A binder for this bacterial cupin type-2 domain-containing protein faces a mixed chemical problem. The site combines strands bearing nonpolar side chains with loops that present acids, aromatic rings and backbone groups. Covering nonpolar surface is favorable, but a polar group stripped of water needs a new partner.

Target sequence: MNTKSMVTAAMAFSATAAFAEPDRAVTVTRFNDQTTTAGSPDYFTGSVKVQSRFQAQSPARVGGGVVSFEPAARTAWHTHPLGQTLIVTEGAGRVQHWDGGIQEIGPGDVVWIPPGVKHWHGASSEVGMSHIAVAEALDGQTVEWMEHVTDEQYTKIDGGLD

Starting minibinder, 73 residues: MSEESLRYLRRNLDRFAAREGADPDVDLDAVHDALAAYARDGGPEAVERLPPEERELAEAFIEDFINSPFLVV

Here is the predicted structure of the unmutated complex.
Amino acid sequence: MNTKSMVTAAMAFSATAAFAEPDRAVTVTRFNDQTTTAGSPDYFTGSVKVQSRFQAQSPARVGGGVVSFEPAARTAWHTHPLGQTLIVTEGAGRVQHWDGGIQEIGPGDVVWIPPGVKHWHGASSEVGMSHIAVAEALDGQTVEWMEHVTDEQYTKIDGGLD
Amino acid sequence: MSEESLRYLRRNLDRFAAREGADPDVDLDAVHDALAAYARDGGPEAVERLPPEERELAEAFIEDFINSPFLVV
Repeated sequence: MNTKSMVTAAMAFSATAAFAEPDRAVTVTRFNDQTTTAGSPDYFTGSVKVQSRFQAQSPARVGGGVVSFEPAARTAWHTHPLGQTLIVTEGAGRVQHWDGGIQEIGPGDVVWIPPGVKHWHGASSEVGMSHIAVAEALDGQTVEWMEHVTDEQYTKIDGGLD
Repeated sequence: MSEESLRYLRRNLDRFAAREGADPDVDLDAVHDALAAYARDGGPEAVERLPPEERELAEAFIEDFINSPFLVV
């Protein structure tokens, strides 16, 4: 009763050959099928949600996601070794590099944060904001998180005043 | 790993260890070296060879920082 075992071996051989090819399928990750993660207070002030995360397969090193900020919510100060791109999709936002003033950003705006530039971004005080974030990893490193942005630093009107 | 990426790893480790209240006697150089090997090789062996306190810190860092959903935000 040996005829069925030879068929099984041939099918296994064919399946093994499929592992030699990289994944060539184009995939769509549907918006409604994605997990939303609440932002950690270690890295954010206020309410933040992260969704639609993506990470390219090696040798590509790009990753990103969609980040939504409630009014006054924002990141801590941070840097990226290969920089970061933000694309604002909704609402009203703020971005600031350490030695600069707060810049207001809105839907359709593209923000480029150069490598090593200490900065933060988030929503305006009265209107939430959503953006796409995109960055590349340098040997697996994407970010250095630093201190939280204080209410004094966040307030555009007082410019660091009390 | 490049010098720049090793500096990023070390600065993140130092901040994480301070936030977690790590014992001052923990050998952060050893933890950093094991995490650099982990980043290079993807395997746990260098982390598993660490002494218990160093290993616990490295494992927490992997779970709570390296595997964080907040690396690109």

Every structure and binding outcome here is computed rather than measured. Each step edits the parent, the best design so far. At the start, the binder's first helix lies along target residues 138–146, while its tail, residues 69–73, reaches the strands and neighboring loops.

## Step 1: positions 5 and 8

After S5→Q + Y8→T, predicted affinity is much lower. In the parent, binder S5 hydrogen-bonds to target D139, and Y8 hydrogen-bonds to T79 while lying against H80, P81 and residues from Q141 to E144. The variant cannot be placed reliably. Threonine may be too short to span that surface, but the longer glutamine could also be responsible.

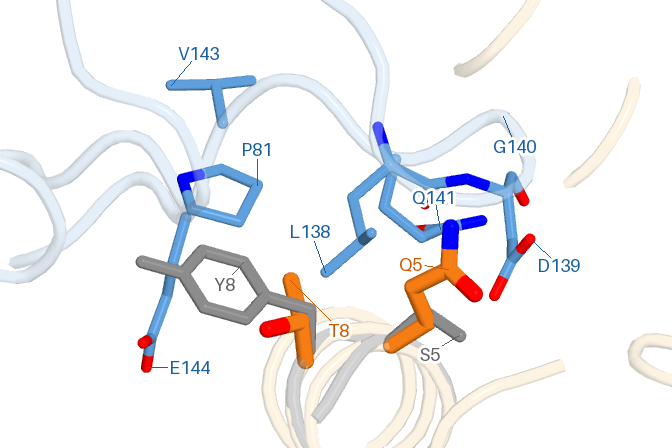
S5→Q + Y8→T overlaid on the parent's pose, with old side chains gray, new ones orange, and target residues including P81, D139 and E144 blue. These views use one predicted model apiece and draw its polar contacts as dashes; some don't hold up in repeat predictions, and the text doesn't count them.

## Step 2: positions 70 and 71

With F70→D + L71→P, modelled affinity is sharply diminished, and no dependable pose emerges. Binder F70 normally nestles among target T37–S40, Y43, F44 and V50, and the L71 backbone hydrogen-bonds to T142. Aspartate would put charge into an aromatic-lined pocket, while proline restricts the backbone and removes its NH. Either could unseat the tail.

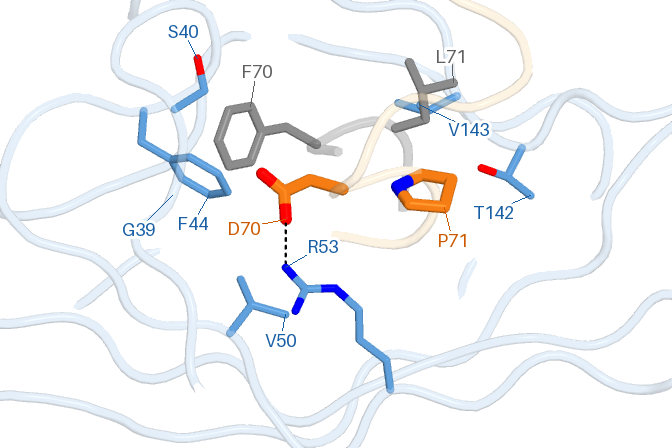
F70→D + L71→P near target F44, V50 and T142.

## Step 3: positions 15, 70 and 73

Carrying R15→Q + F70→Q + V73→I, the binder is predicted to underperform the parent badly. Binder R15 had hydrogen-bonded to the backbone of target W145, and V73 had rested against F44, V67 and W145. The new placement is uncertain. Trading the F70 ring for a polar amide is a plausible cause, so we learn little about the milder isoleucine edit.

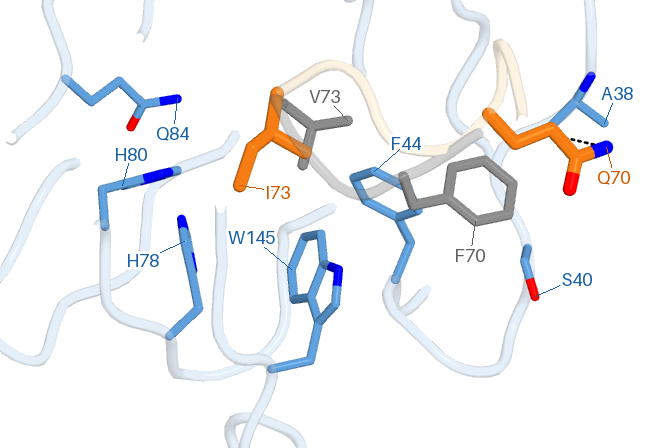
F70→Q + V73→I near target F44, H78 and W145.

## Step 4: positions 2, 11 and 15

Per the model, binding after S2→A + R11→E + R15→L moves steeply downward. The parent uses S2 to hydrogen-bond to target D139, R11 to form a salt bridge with E144, and R15 to reach W145 and M146. Although the variant's contacts are unresolved, an acid facing E144 would be expected to turn attraction into repulsion.

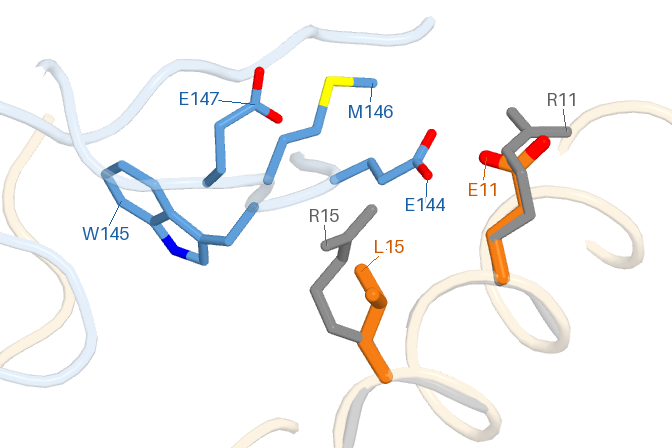
R11→E + R15→L overlaid on the parent's pose beside target E144, W145 and M146.

## Step 5: positions 8, 11 and 19

After Y8→D + R11→E + R19→H, computed affinity is far lower, with no trustworthy binding geometry. Binder Y8 and R11 both contacted target E144, and R19 formed a salt bridge with D42. The edits bring acids toward E144 and offer D42 a shorter, mostly neutral partner, which suggests a charge mismatch.

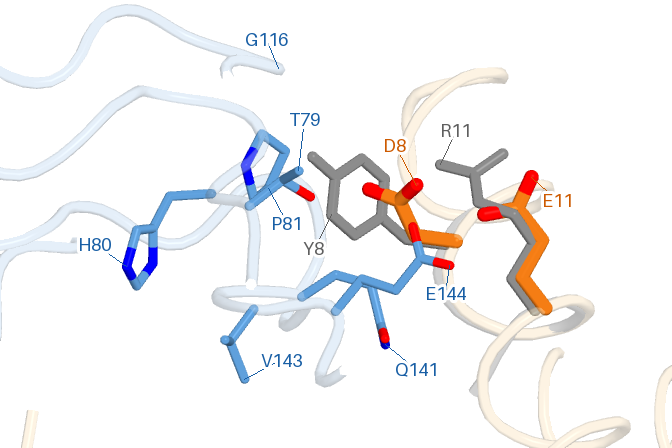
Y8→D + R11→E overlaid on the parent's pose near target P81, Q141 and E144.

## Step 6: positions 9, 19 and 70

For L9→T + R19→G + F70→W, predicted affinity is greatly diminished. Binder L9 had leaned on target Q141 and R19 had paired with D42, but this variant finds no clear pose. Tryptophan stays aromatic, yet may be too large for the F70 pocket. Glycine also removes a salt bridge and tends to loosen helices, leaving the cause open.

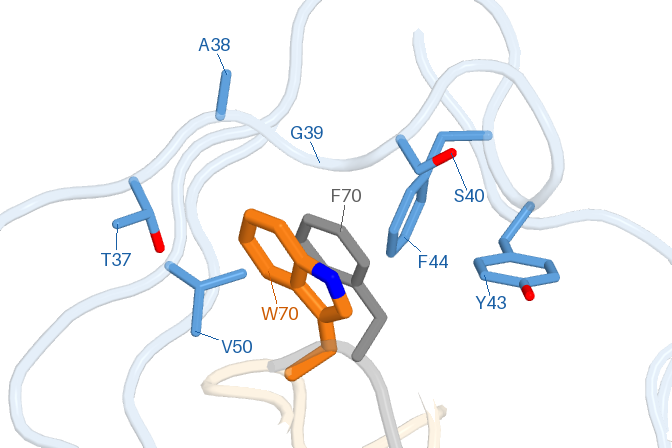
F70→W among target T37–S40, Y43, F44 and V50.

## Step 7: positions 8, 12 and 19

With Y8→F + N12→L + R19→A, the binder is predicted to fall far short of the parent. Each edit removes a polar group with a target partner: Y8 bonded to T79, N12 to the V143 backbone, and R19 to D42. The docking becomes uncertain, perhaps because nonpolar replacements cannot supply the interactions that orient the helix.

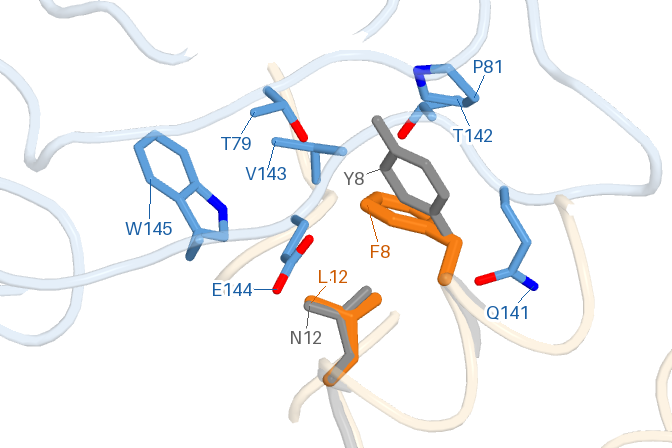
Y8→F + N12→L overlaid on the parent's pose near target T79, V143 and E144.

## Step 8: positions 19 and 64

Modelled binding after R19→E + D64→H moves strongly downward, and the pose is again unresolved. Binder D64, in the fourth helix, only grazed target Y43, whereas R19 paired with D42. Charge reversal opposite D42 is the likelier explanation, though the histidine is not tested alone.

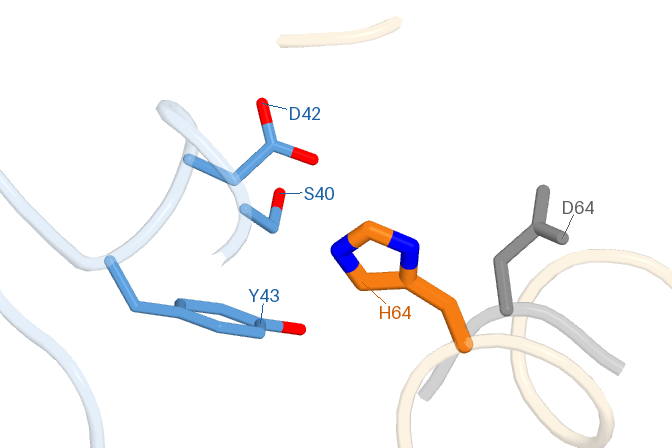
D64→H near target S40, D42 and Y43.

## Step 9: positions 8 and 71

After Y8→R + L71→N, predicted affinity is higher. Binder R8 keeps contact with target P81 and Q141 but gives up the tyrosine's hydrogen bond to T79. N71 preserves the backbone bond to T142.

Elsewhere, binder S2 loses its bonds to D139 and E4 leaves L138, while S5, L9 and N12 gain hydrogen bonds to Q141. The helix may be settling more favorably on this loop, but neither edit can be credited alone. Both carry forward into the new parent.

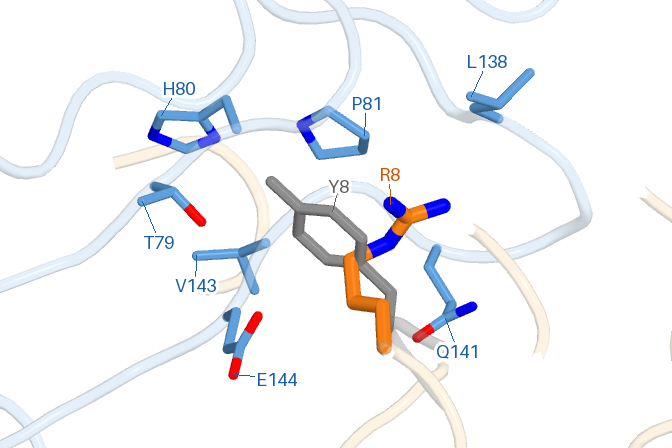
Y8→R near target T79, P81, Q141 and E144.

## Step 10: positions 70 and 72

With F70→S + V72→L, computed affinity is markedly diminished. Binder S70 hydrogen-bonds to the backbone of target S40 and still touches Y43 and F44, but loses the ring's contacts with T37–G39 and V50. L72 stays against G63 and G64 and reaches R53, while losing valine's A135 contact and backbone bond to Q84. New contacts apparently do not compensate for an underfilled pocket and an altered tail fit.

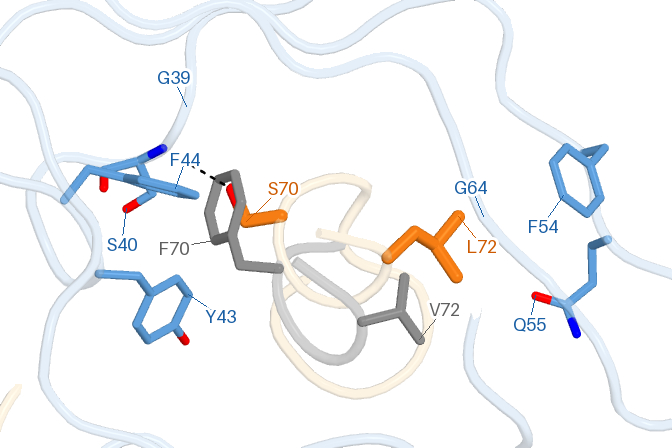
F70→S + V72→L near target S40, Y43, F44 and G64.

## Step 11: positions 8, 66 and 70

Bearing R8→K + I66→T + F70→W, the binder is predicted to perform far below the parent and has no reliable placement. Binder R8 had contacted target P81 and Q141, while I66 only brushed G140 and Q141. Lysine preserves the charge, so crowding by tryptophan is again a suspect, though still unproven.

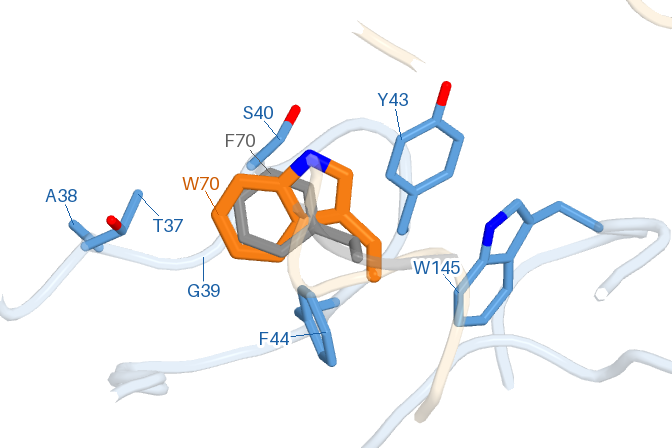
F70→W near target T37–S40, Y43, F44 and W145.

## Step 12: positions 8, 70 and 72

Per the model, R8→Y + F70→L + V72→E sends binding sharply downward, leaving the new contacts unknown. Tyrosine at binder position 8 was compatible with the starting pose, which points toward the tail edits. Leucine lacks the flat face that F70 presents to its pocket, and glutamate would bring charge where V72 fits against target G63, G64 and A135.

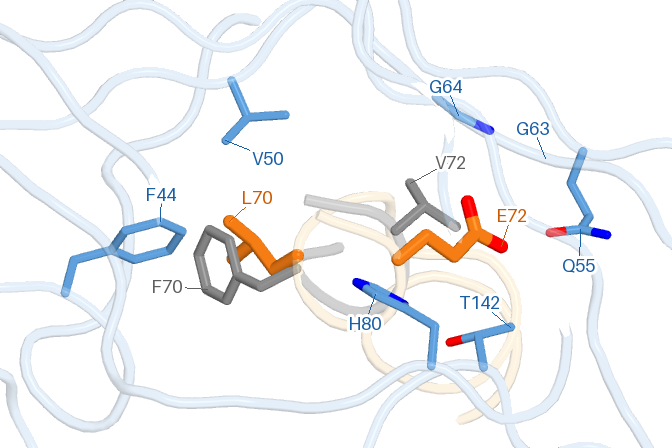
F70→L + V72→E near target F44, V50, G63 and G64.

## Step 13: positions 15, 39 and 66

After R15→Y + A39→F + I66→V, modelled affinity is higher. Binder Y15 exchanges arginine's bond to the target W145 backbone and its M146 contact for packing against Y43 and W145. In the second helix, F39 rests on target G140, where alanine had only skimmed D139. V66 remains peripheral, as isoleucine was.

Binder R8 also gains a salt bridge with E144 and F65 meets W145, although S5 and L9 lose their bonds to Q141. Added aromatic packing plausibly outweighs these losses, but individual contributions are not separated. All three edits carry forward.

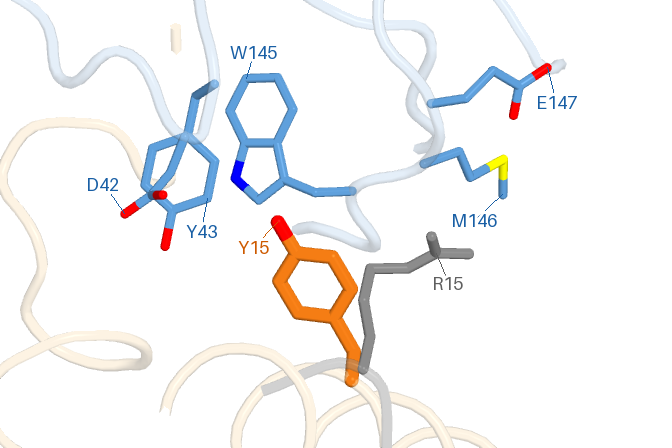
R15→Y near target D42, Y43, W145 and M146.

## Step 14: positions 12 and 61

For N12→Q + F61→R, predicted affinity is heavily diminished. Binder N12 had hydrogen-bonded to target Q141 and the V143 backbone, whereas the longer Q12 touches E144 and bonds to the W145 backbone. R61 makes no lasting target contact, and F61 had only brushed Q141.

Despite some new contacts elsewhere, Y15 leaves Y43 and W145, and R8 loses its salt bridge. Glutamine's extra reach may shift the helix, or removing F61 may disturb the binder's own fold.

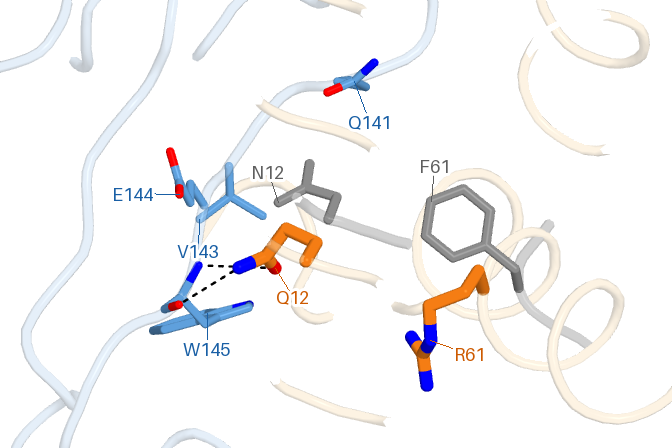
N12→Q + F61→R near target Q141, V143, E144 and W145.

## Step 15: positions 11, 65 and 70

With R11→L + F65→M + F70→R, the binder is expected to underperform the parent by a wide margin. The edits remove the charge that pairs with target E144, the ring against W145 and the ring in the Y43/F44 pocket. No credible pose is found, and any of these losses could contribute.

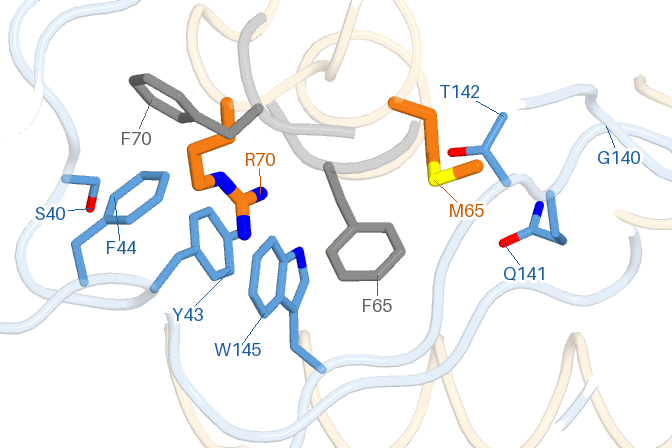
F65→M + F70→R overlaid on the parent's pose near target Y43, F44 and W145.

## Step 16: positions 12 and 70

Computed binding after N12→L + F70→G moves far downward, with the binder's position undetermined. Leucine cannot reproduce the side-chain bonds of N12 to target Q141 and V143. Glycine would vacate the F70 pocket and make the tail more flexible, so the helix and tail probably both lose support.

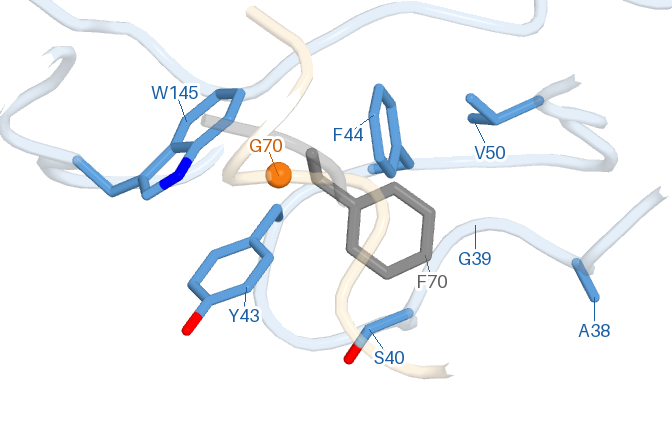
F70→G among target A38–S40, Y43, F44 and V50.

## What the target asks of a binder

The best design comes from step 13 and carries Y8→R + R15→Y + A39→F + I66→V + L71→N. Its predicted binding is far better than that of the starting design, and its interface is modelled with confidence.

Final sequence: MSEESLRRLRRNLDYFAAREGADPDVDLDAVHDALAAYFRDGGPEAVERLPPEERELAEAFIEDFVNSPFNVV

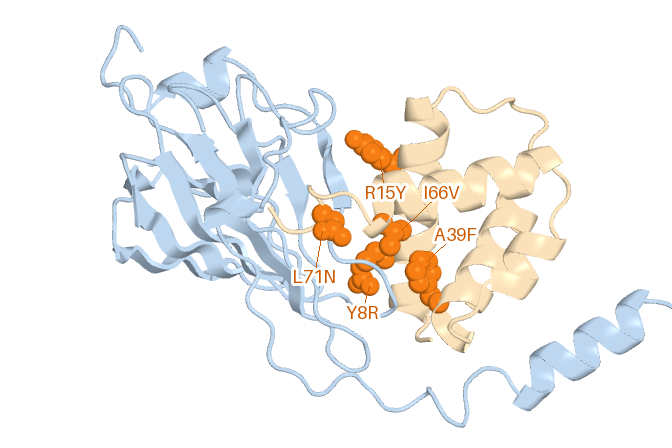
The final complex, with the target pale blue, the binder pale orange and side chains that differ from the start shown as orange spheres.

In the tail, the predictions favor phenylalanine at binder position 70, filling the pocket of target T37–S40, Y43, F44 and V50. Every variant replacing it fares much worse, although each carries other edits. Compact valines suit position 72, against G63, G64 and A135, and position 73, against F44, V50, V67 and W145. The tail's backbone hydrogen-bonds to R53, H78, Q84 and T142, and N71 adds a bond to R53.

Along the first helix, they favor arginines at 8 and 11 facing target E144, and at 19 facing D42. Short polar side chains fit at 5, beside D139, and at 12, where asparagine bridges Q141 and V143. Aromatic rings complete the interface, with binder Y15 on Y43 and W145, F65 on W145, and F39 on G140.

The predictions argue against acids facing D42 or E144, charged residues in the tail's packing sites, a resized side chain at 70, and a longer or nonpolar one at 12. Because the edits always come in groups, these preferences are inferences from the overall pattern.